# Minibinder mutants against an anti-sigma factor antagonist

The target was an anti-sigma factor antagonist from Catellatospora, possibly a single domain of it.

Target sequence: MAVADDRVTHTTVVHGDVCRVELVGDIDMAVTEDLAGWLTTAIDTTGCRLLELDLSQTLFLDSTGITALLRVRQYADGRGVGFKCVDPAPFVRRIFDVTGVTPYLT

Starting binder sequence: MESEEELNKKVAREILRRAQKAFRENPNDEDTIEAQGDVAGIVLGFRALEKGDPEGYRAIRKHLEKALELLEKLEEEQ

This is the structural model for those sequences.
């Protein structure tokens, strides 16, 4: 029996006005709806003024990942909450830079 | 296949520029957000080609077509 290791997990920590969600795993279509749900729930339930998504343990994201992150930003914006991705791995950082979304997500 | 690849890159750069401009002007508009996802798909498609994966051509064409459709809609609304 093969073991499926591609699941994404997350940990949420609130410190002051900042809610930080650490993501472990890669972002693809199978995960993006769950990810959006985790992040919007954090915005709704923690009272934070800034939501930080820690991407230091995420090595890859695809086009659905970019769309999902921008929609989370849109959601946060509508509620007056800042949103940014912190510590993106080199590949993710490069994708942010080349697509021109870095000023909006970091 | 060099000339087709070069044409795809030129078209892709134009679409990327238009999508990025539209997004900067309206970053909360659903269509501009979706077009930025297609920009990422185009970028990833070119990365696949650099690694020798010919499926990159299909990804690029798919996302170019979707991005262009969104851009035409957005530009008509202006």
């Amino acid at each position: 029996m093969a073991v499926a290791d591609d699941r994404v997990t997350h940990t949420t920590v609130v410190h002051g006005d900042v809610c930080r969600v650490e993501l472990v795993g890669d972002i693809d279509m199978a995960v993006t709806e769950d990810l959006a749900g985790w992040l919007t729930t954090a915005i709704d339930t923690t009272g934070c003024r800034l939501l930080e998504l820690d991407l230091s343990q995420t090595l890859f994201l695809d086009s659905t990942g970019i769309t999902a992150l921008l929609r989370v930003r849109q959601y946060a914006d509508g509620r007056g909450v800042g949103f940014k991705c912190v510590d993106p791995a080199p590949f993710v950082r490069r994708i942010f830079d080349v697509t021109g979304v870095t000023p909006y997500l970091t | 296949m060099e000339s087709e690849e070069e044409l795809n890159k030129k078209v892709a750069r134009e679409i990327l520029r238009r999508a990025q401009k539209a997004f900067r002007e309206n970053p909360n508009d659903e269509d501009t957000i979706e077009a930025q996802g297609d920009v990422a798909g185009i970028v990833l498609g070119f990365r696949a080609l650099e690694k020798g994966d010919p499926e990159g051509y299909r990804a690029i064409r798919k996302h170019l077509e979707k991005a262009l459709e969104l851009l035409e809609k957005l530009e008509e609304e202006q």

All structures and binding effects described here were predicted by computation, not measured.

## Around the target's Leu70, Gln74 and Tyr104

The first mutant had tyrosine in place of both Phe23, in the binder's first helix, and Ile33, in its second. Both originals touched the target's Leu70; Phe23 also met Tyr104, and Ile33 met Gln74. The predicted grip was far looser than that of the reference, the best design so far. No reliable binding position emerged, and neither change could be singled out.

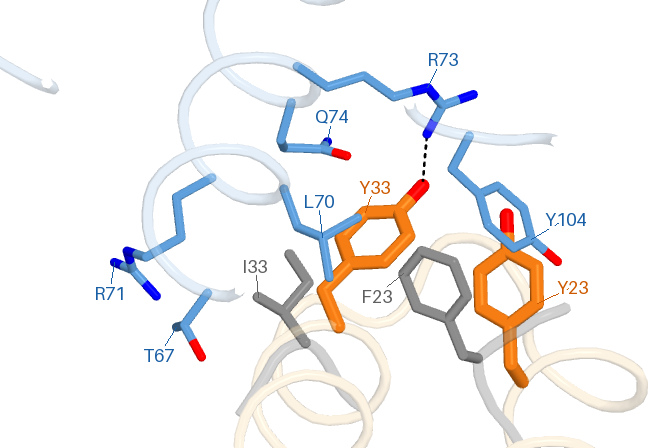
Tyrosines in place of Phe23 and Ile33 near the target's Leu70, Gln74 and Tyr104, with old side chains gray, new ones orange and target residues blue. In every panel, a dashed line is a polar contact in that particular model; the description keeps to bonds found in a majority of the models.

The next change put phenylalanine in place of Pro27, a loop residue resting on the target's Tyr104. With it, the binder was predicted to underperform the reference badly. The ring still met Tyr104, but the binder's Asn28 lost its hydrogen bond to the target's Arg73, suggesting that proline's rigidity had positioned the loop.

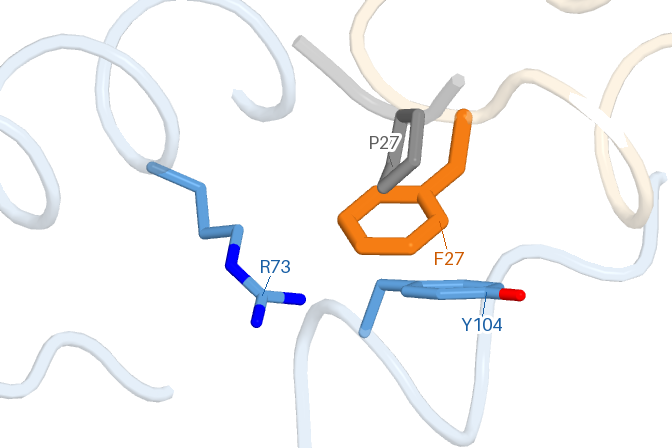
Phenylalanine in place of Pro27, with the target's Arg73 and Tyr104.

Serine was tried in place of Asn28, which hydrogen-bonded to the target's Arg73 and Asp77 and, through its backbone, to Gln74. All told, this mutant was predicted to bind much more weakly. Only the backbone bond survived, probably because serine was too short to bridge the charged partners.

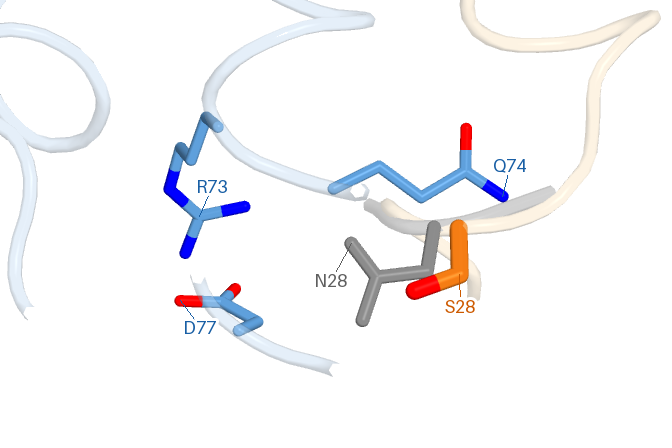
Serine in place of Asn28, with the target's Arg73, Gln74 and Asp77.

## The second helix and the loop before it

One mutant combined threonine in place of Ile33, beside the target's Leu70 and Gln74, with phenylalanine in place of Leu44, which lay against its Asp62, Phe91 and Ile95. The pair left a far weaker predicted binder. The complex could not be modelled with confidence, so the cause remained unresolved.

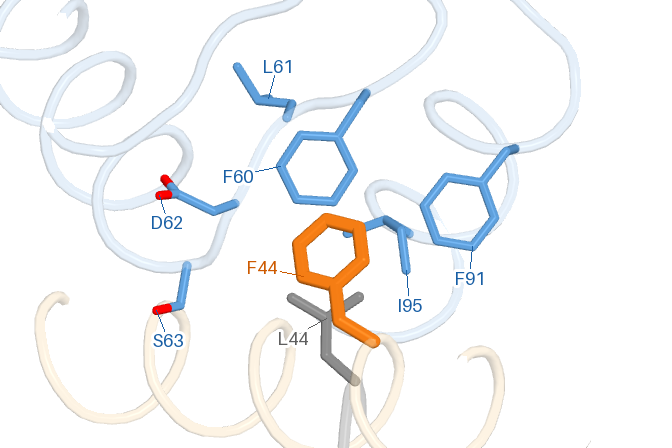
Phenylalanine in place of Leu44, with the target's Asp62, Phe91 and Ile95.

Phenylalanine was introduced in place of Val39, which contacted the target's Thr99. After this change, the binder showed a loss in predicted affinity. The ring kept that contact, but the binder's Gln20 lost its hydrogen bonds to the target backbone at Val98 and Thr99, perhaps displaced by the added bulk.

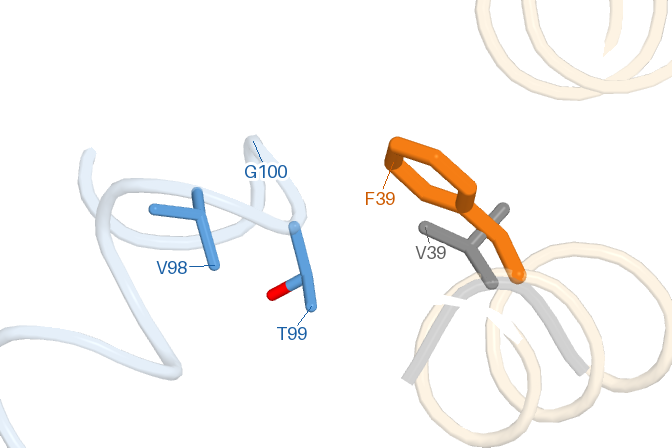
Phenylalanine in place of Val39, with the target's Val98, Thr99 and Gly100.

Another mutant carried tyrosine in place of Asn28, the partner of the target's Arg73, Gln74 and Asp77. The complex was predicted to form less readily. Tyrosine bonded to Asp77 and retained Gln74 but, like serine, missed Arg73. Asparagine's amide, both donor and acceptor, seemed better suited to the site.

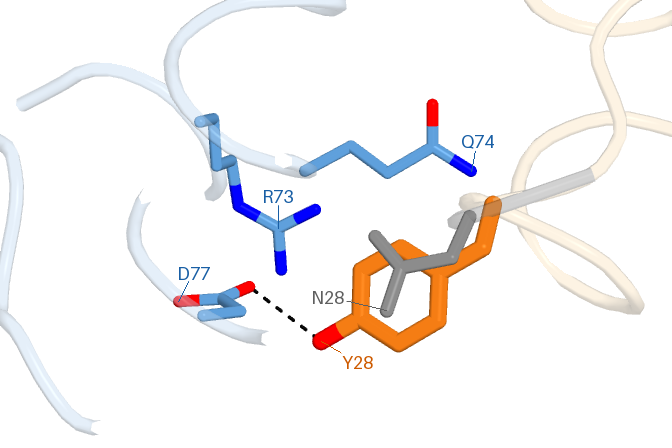
Tyrosine in place of Asn28, with the target's Arg73, Gln74 and Asp77.

Lysine was placed in the second helix in place of Arg47, which touched the target's Phe91 and lay close to its Arg94. The computed grip was about as tight as before, and the reference was retained. Lysine added contact with the target's Ile95 but presumably preserved the repulsion between positive charges.

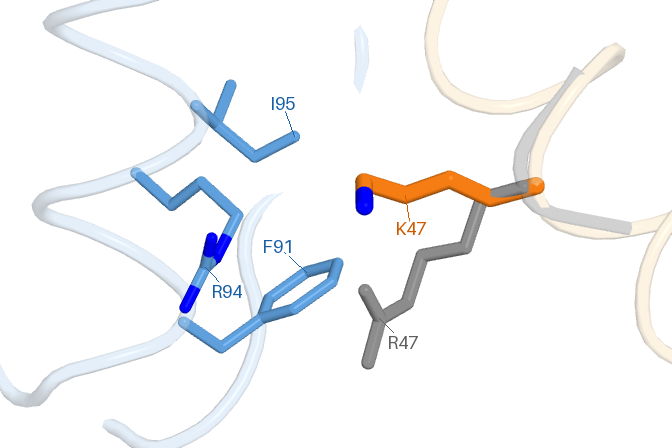
Lysine in place of Arg47, with the target's Phe91, Arg94 and Ile95.

Tyrosine in place of Glu30 was paired with glutamate in place of Val43. Glu30 had formed a salt bridge with the target's Arg71 and a hydrogen bond with Gln74, while Val43 leaned on its Val98. With both changes, the binder fell far short of the reference in prediction. Tyrosine merely rested against Arg71, and glutamate brought charge against nonpolar Val98; either could have been costly.

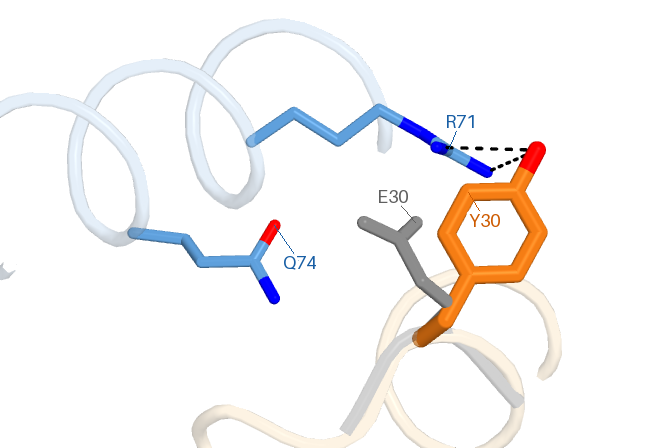
Tyrosine in place of Glu30, with the target's Arg71 and Gln74.

Valine in place of Gln36 accompanied leucine in place of Ala40. Gln36 had touched the target's Leu70 and bonded to its Thr99 backbone; Ala40 sat against its Ser63 and Ile66. Overall, predicted binding was weaker. Valine lost the bond, and although leucine reached more of the target, the binder's Gln20 and Asn28 also lost hydrogen bonds, possibly because crowding shifted the helix.

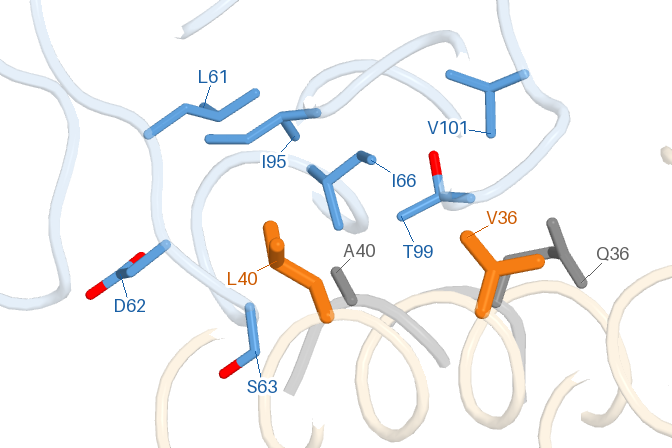
Valine in place of Gln36 and leucine in place of Ala40, with the target's Ser63, Ile66 and Thr99.

## From the target's Arg94 to its Tyr104

Aspartate was tried in place of Arg47, next to the target's Phe91 and Arg94. The change made a stronger predicted binder, which became the reference. Aspartate kept the Phe91 contact and formed a salt bridge with Arg94. Since lysine had made little difference, reversing the charge was the likely benefit.

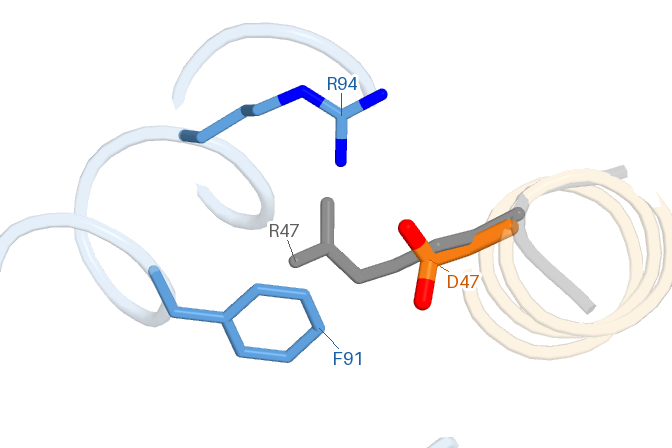
Aspartate in place of Arg47, with the target's Phe91 and Arg94.

The following mutant had aspartate in place of Phe23, which lay on the target's Leu70 and Tyr104. Predicted affinity then showed a large loss, and no dependable binding arrangement was found. A short, charged side chain was probably ill suited to this hydrophobic patch.

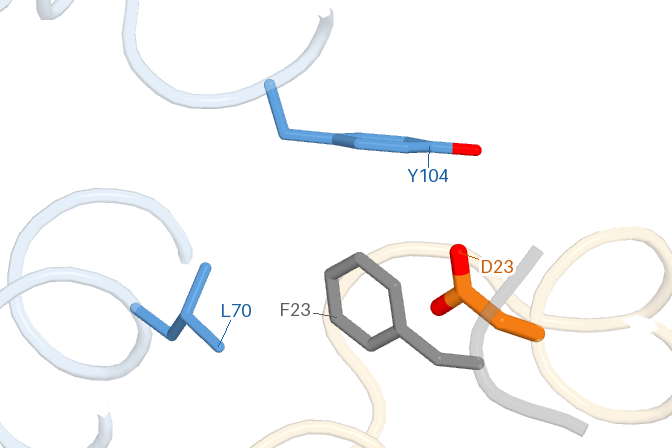
Aspartate in place of Phe23, overlaid on the reference's binding position, with the target's Leu70 and Tyr104.

Alanine was introduced in place of Val39, against the target's Thr99. The modelled complex formed less readily. Alanine only grazed Thr99, which, together with the phenylalanine result, suggested a space that valine fitted closely.

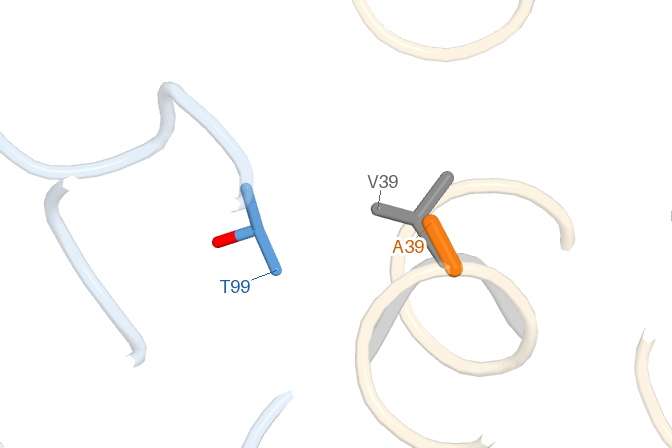
Alanine in place of Val39, with the target's Thr99.

## Near the target's Ser63, Ile66 and Thr67

One change put isoleucine in place of Glu34, a second-helix residue that scarcely reached the target's Thr67. The predicted grip was looser than before. Isoleucine only brushed the target's Thr67 and Arg71, and these faint contacts did not explain the loss.

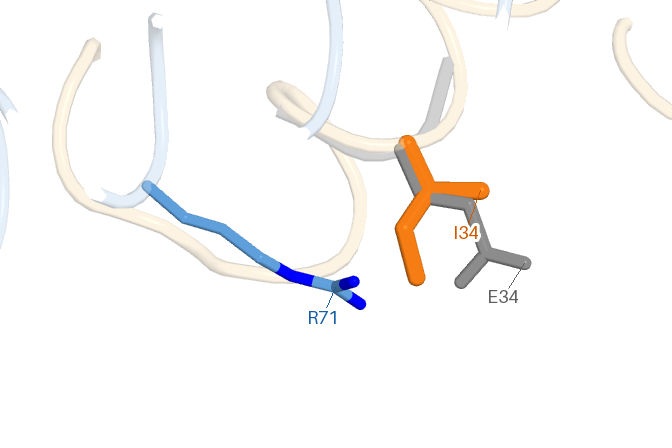
Isoleucine in place of Glu34, with the target's Arg71.

Valine in place of Ala40, beside the target's Ser63 and Ile66, was combined with glutamine in place of Leu44, then touching its Phe60, Asp62, Phe91 and Ile95. So altered, the binder was predicted to underperform the reference by a wide margin. Valine extended to Asp62 and Ile95, while glutamine bonded to the target's Leu61 backbone but left Asp62 and Ile95. Crowding, lost hydrophobic packing or both may have been responsible.

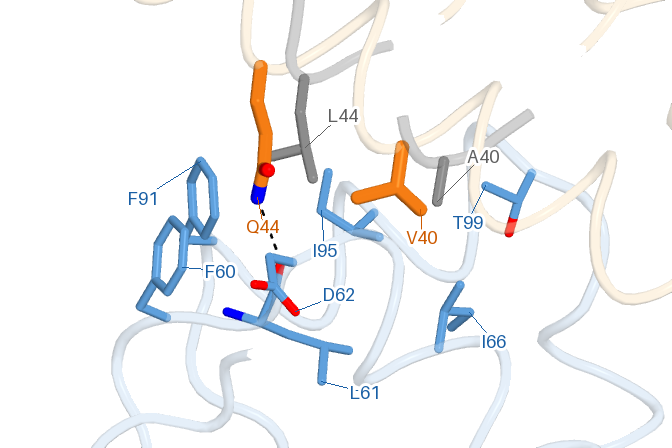
Valine in place of Ala40 and glutamine in place of Leu44, with the target's Leu61, Ile66, Phe91 and Ile95.

Tyrosine alone was then tried in place of Ala40, facing the target's Ser63 and Ile66. On balance, predicted binding was far weaker. Tyrosine made broad contact and bonded to the target's Leu61 backbone, while the binder's Leu44 lost touch with the target's Asp62. Every mutant enlarging position 40 had fared worse, suggesting that close approach of the helix mattered more than added contacts.

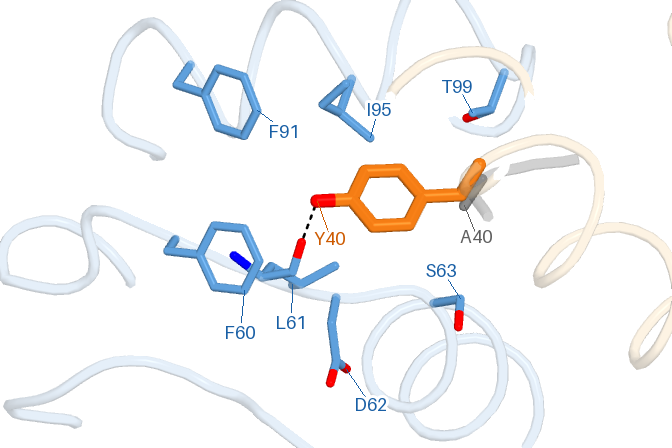
Tyrosine in place of Ala40, with the target's Leu61, Asp62 and Ser63.

## The nonpolar face of both helices

Leucine in place of Phe23, on the target's Leu70 and Tyr104, came with valine in place of Thr32, which had no lasting target contact. Together they gave a stronger predicted binder and the new reference. Leucine kept Tyr104 but left Leu70, and valine stayed off the target. The binder's Leu16 gained the target's Thr99 and its Ile33 gained Thr67, though Gln20 lost its bond to the target's Val98. The helices may have settled more favorably, but neither change was tested alone.

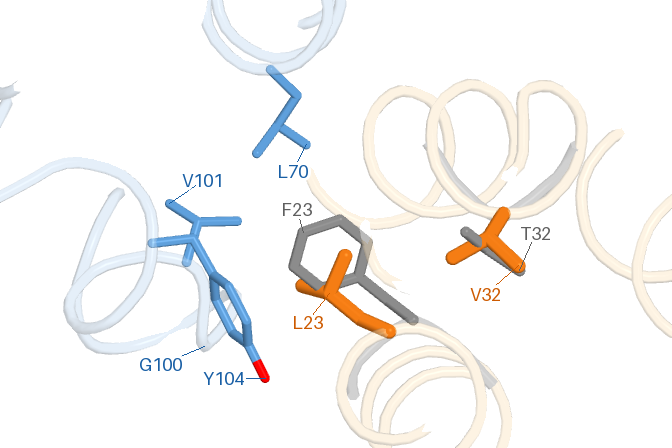
Leucine in place of Phe23 and valine in place of Thr32, with the target's Leu70, Val101 and Tyr104.

Methionine in place of Gln36, which touched the target's Leu70 and bonded to its Thr99 backbone, was paired with alanine in place of Glu76, a third-helix residue without steady target contact. Afterwards the binder showed a gain in predicted affinity, and both changes entered the reference. Methionine packed against Leu70 and Thr99, and the binder's Leu23 reached the target's Val101. A long, flexible nonpolar chain plausibly compensated for the lost bond where valine had not, although Ala76, still off the target, might have contributed.

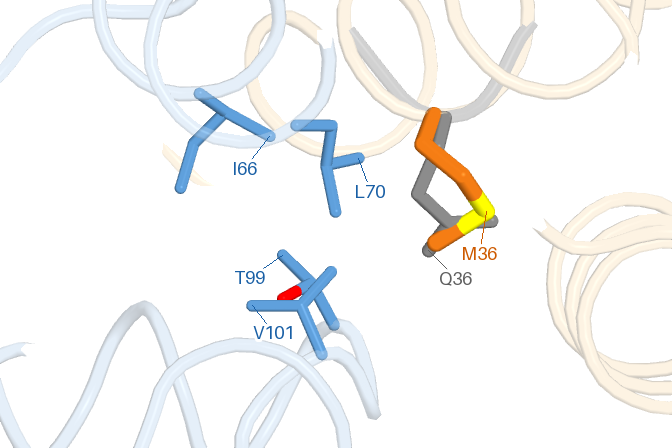
Methionine in place of Gln36, with the target's Leu70, Thr99 and Val101.

Leucine in place of Ile33, which met the target's Thr67, Leu70 and Gln74, was combined with phenylalanine in place of Leu44, against its Asp62, Phe91 and Ile95. The complex was predicted to form much less readily. Leucine exchanged Gln74 for the target's Arg71, and phenylalanine extended to its Leu61 and Ser63. The binder's Asn28 and Glu30 lost hydrogen bonds to the target's Asp77 and Gln74, respectively, suggesting that one or both changes had shifted the helix.

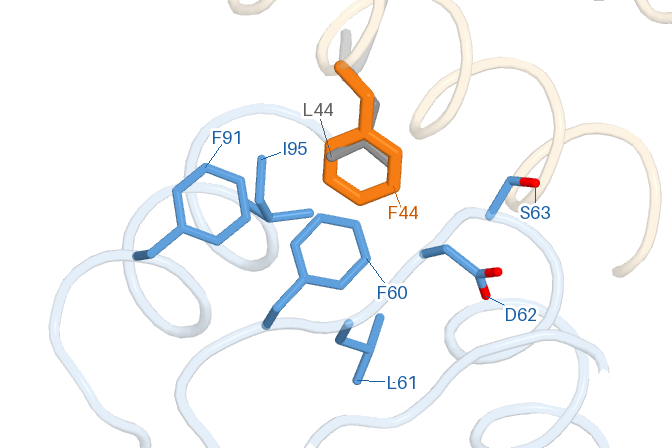
Phenylalanine in place of Leu44, with the target's Leu61, Ser63, Phe91 and Ile95.

## The interface as a whole

The best design carried Leu23, Val32, Met36, Asp47 and Ala76. It was predicted to bind far better than the starting design, with a confidently modelled interface.

Final binder sequence: MESEEELNKKVAREILRRAQKALRENPNDEDVIEAMGDVAGIVLGFDALEKGDPEGYRAIRKHLEKALELLEKLEAEQ

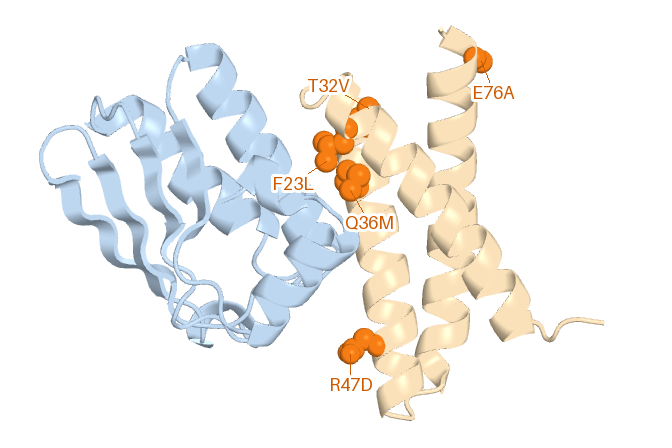
The final complex, with the target pale blue, the binder pale orange and side chains differing from the start as orange spheres.

The predictions favored a closely fitted nonpolar face on the binder. Leu23 and Pro27 lay on the target's Tyr104, Ile33 and Met36 on its Leu70, Val39 and Val43 on its Thr99, and Leu44 on its Phe91 and Ile95. Position 40 did best as alanine, against the target's Ser63 and Ile66. The preferences at 33, 36, 43 and 44, and for leucine at 23, rested only on paired changes.

Around this face, the predictions favored complementary polar groups: Gln20 to the target's Thr99 backbone, Asn28 to its Arg73 and Asp77, and Glu30 to its Arg71. Aspartate was preferred at 47, near the target's Arg94, although that salt bridge was not evident in the final model. The predictions argued against charge at 23, replacing the loop's proline or asparagine, resizing Val39 and enlarging Ala40, even where a bigger side chain touched more of the target.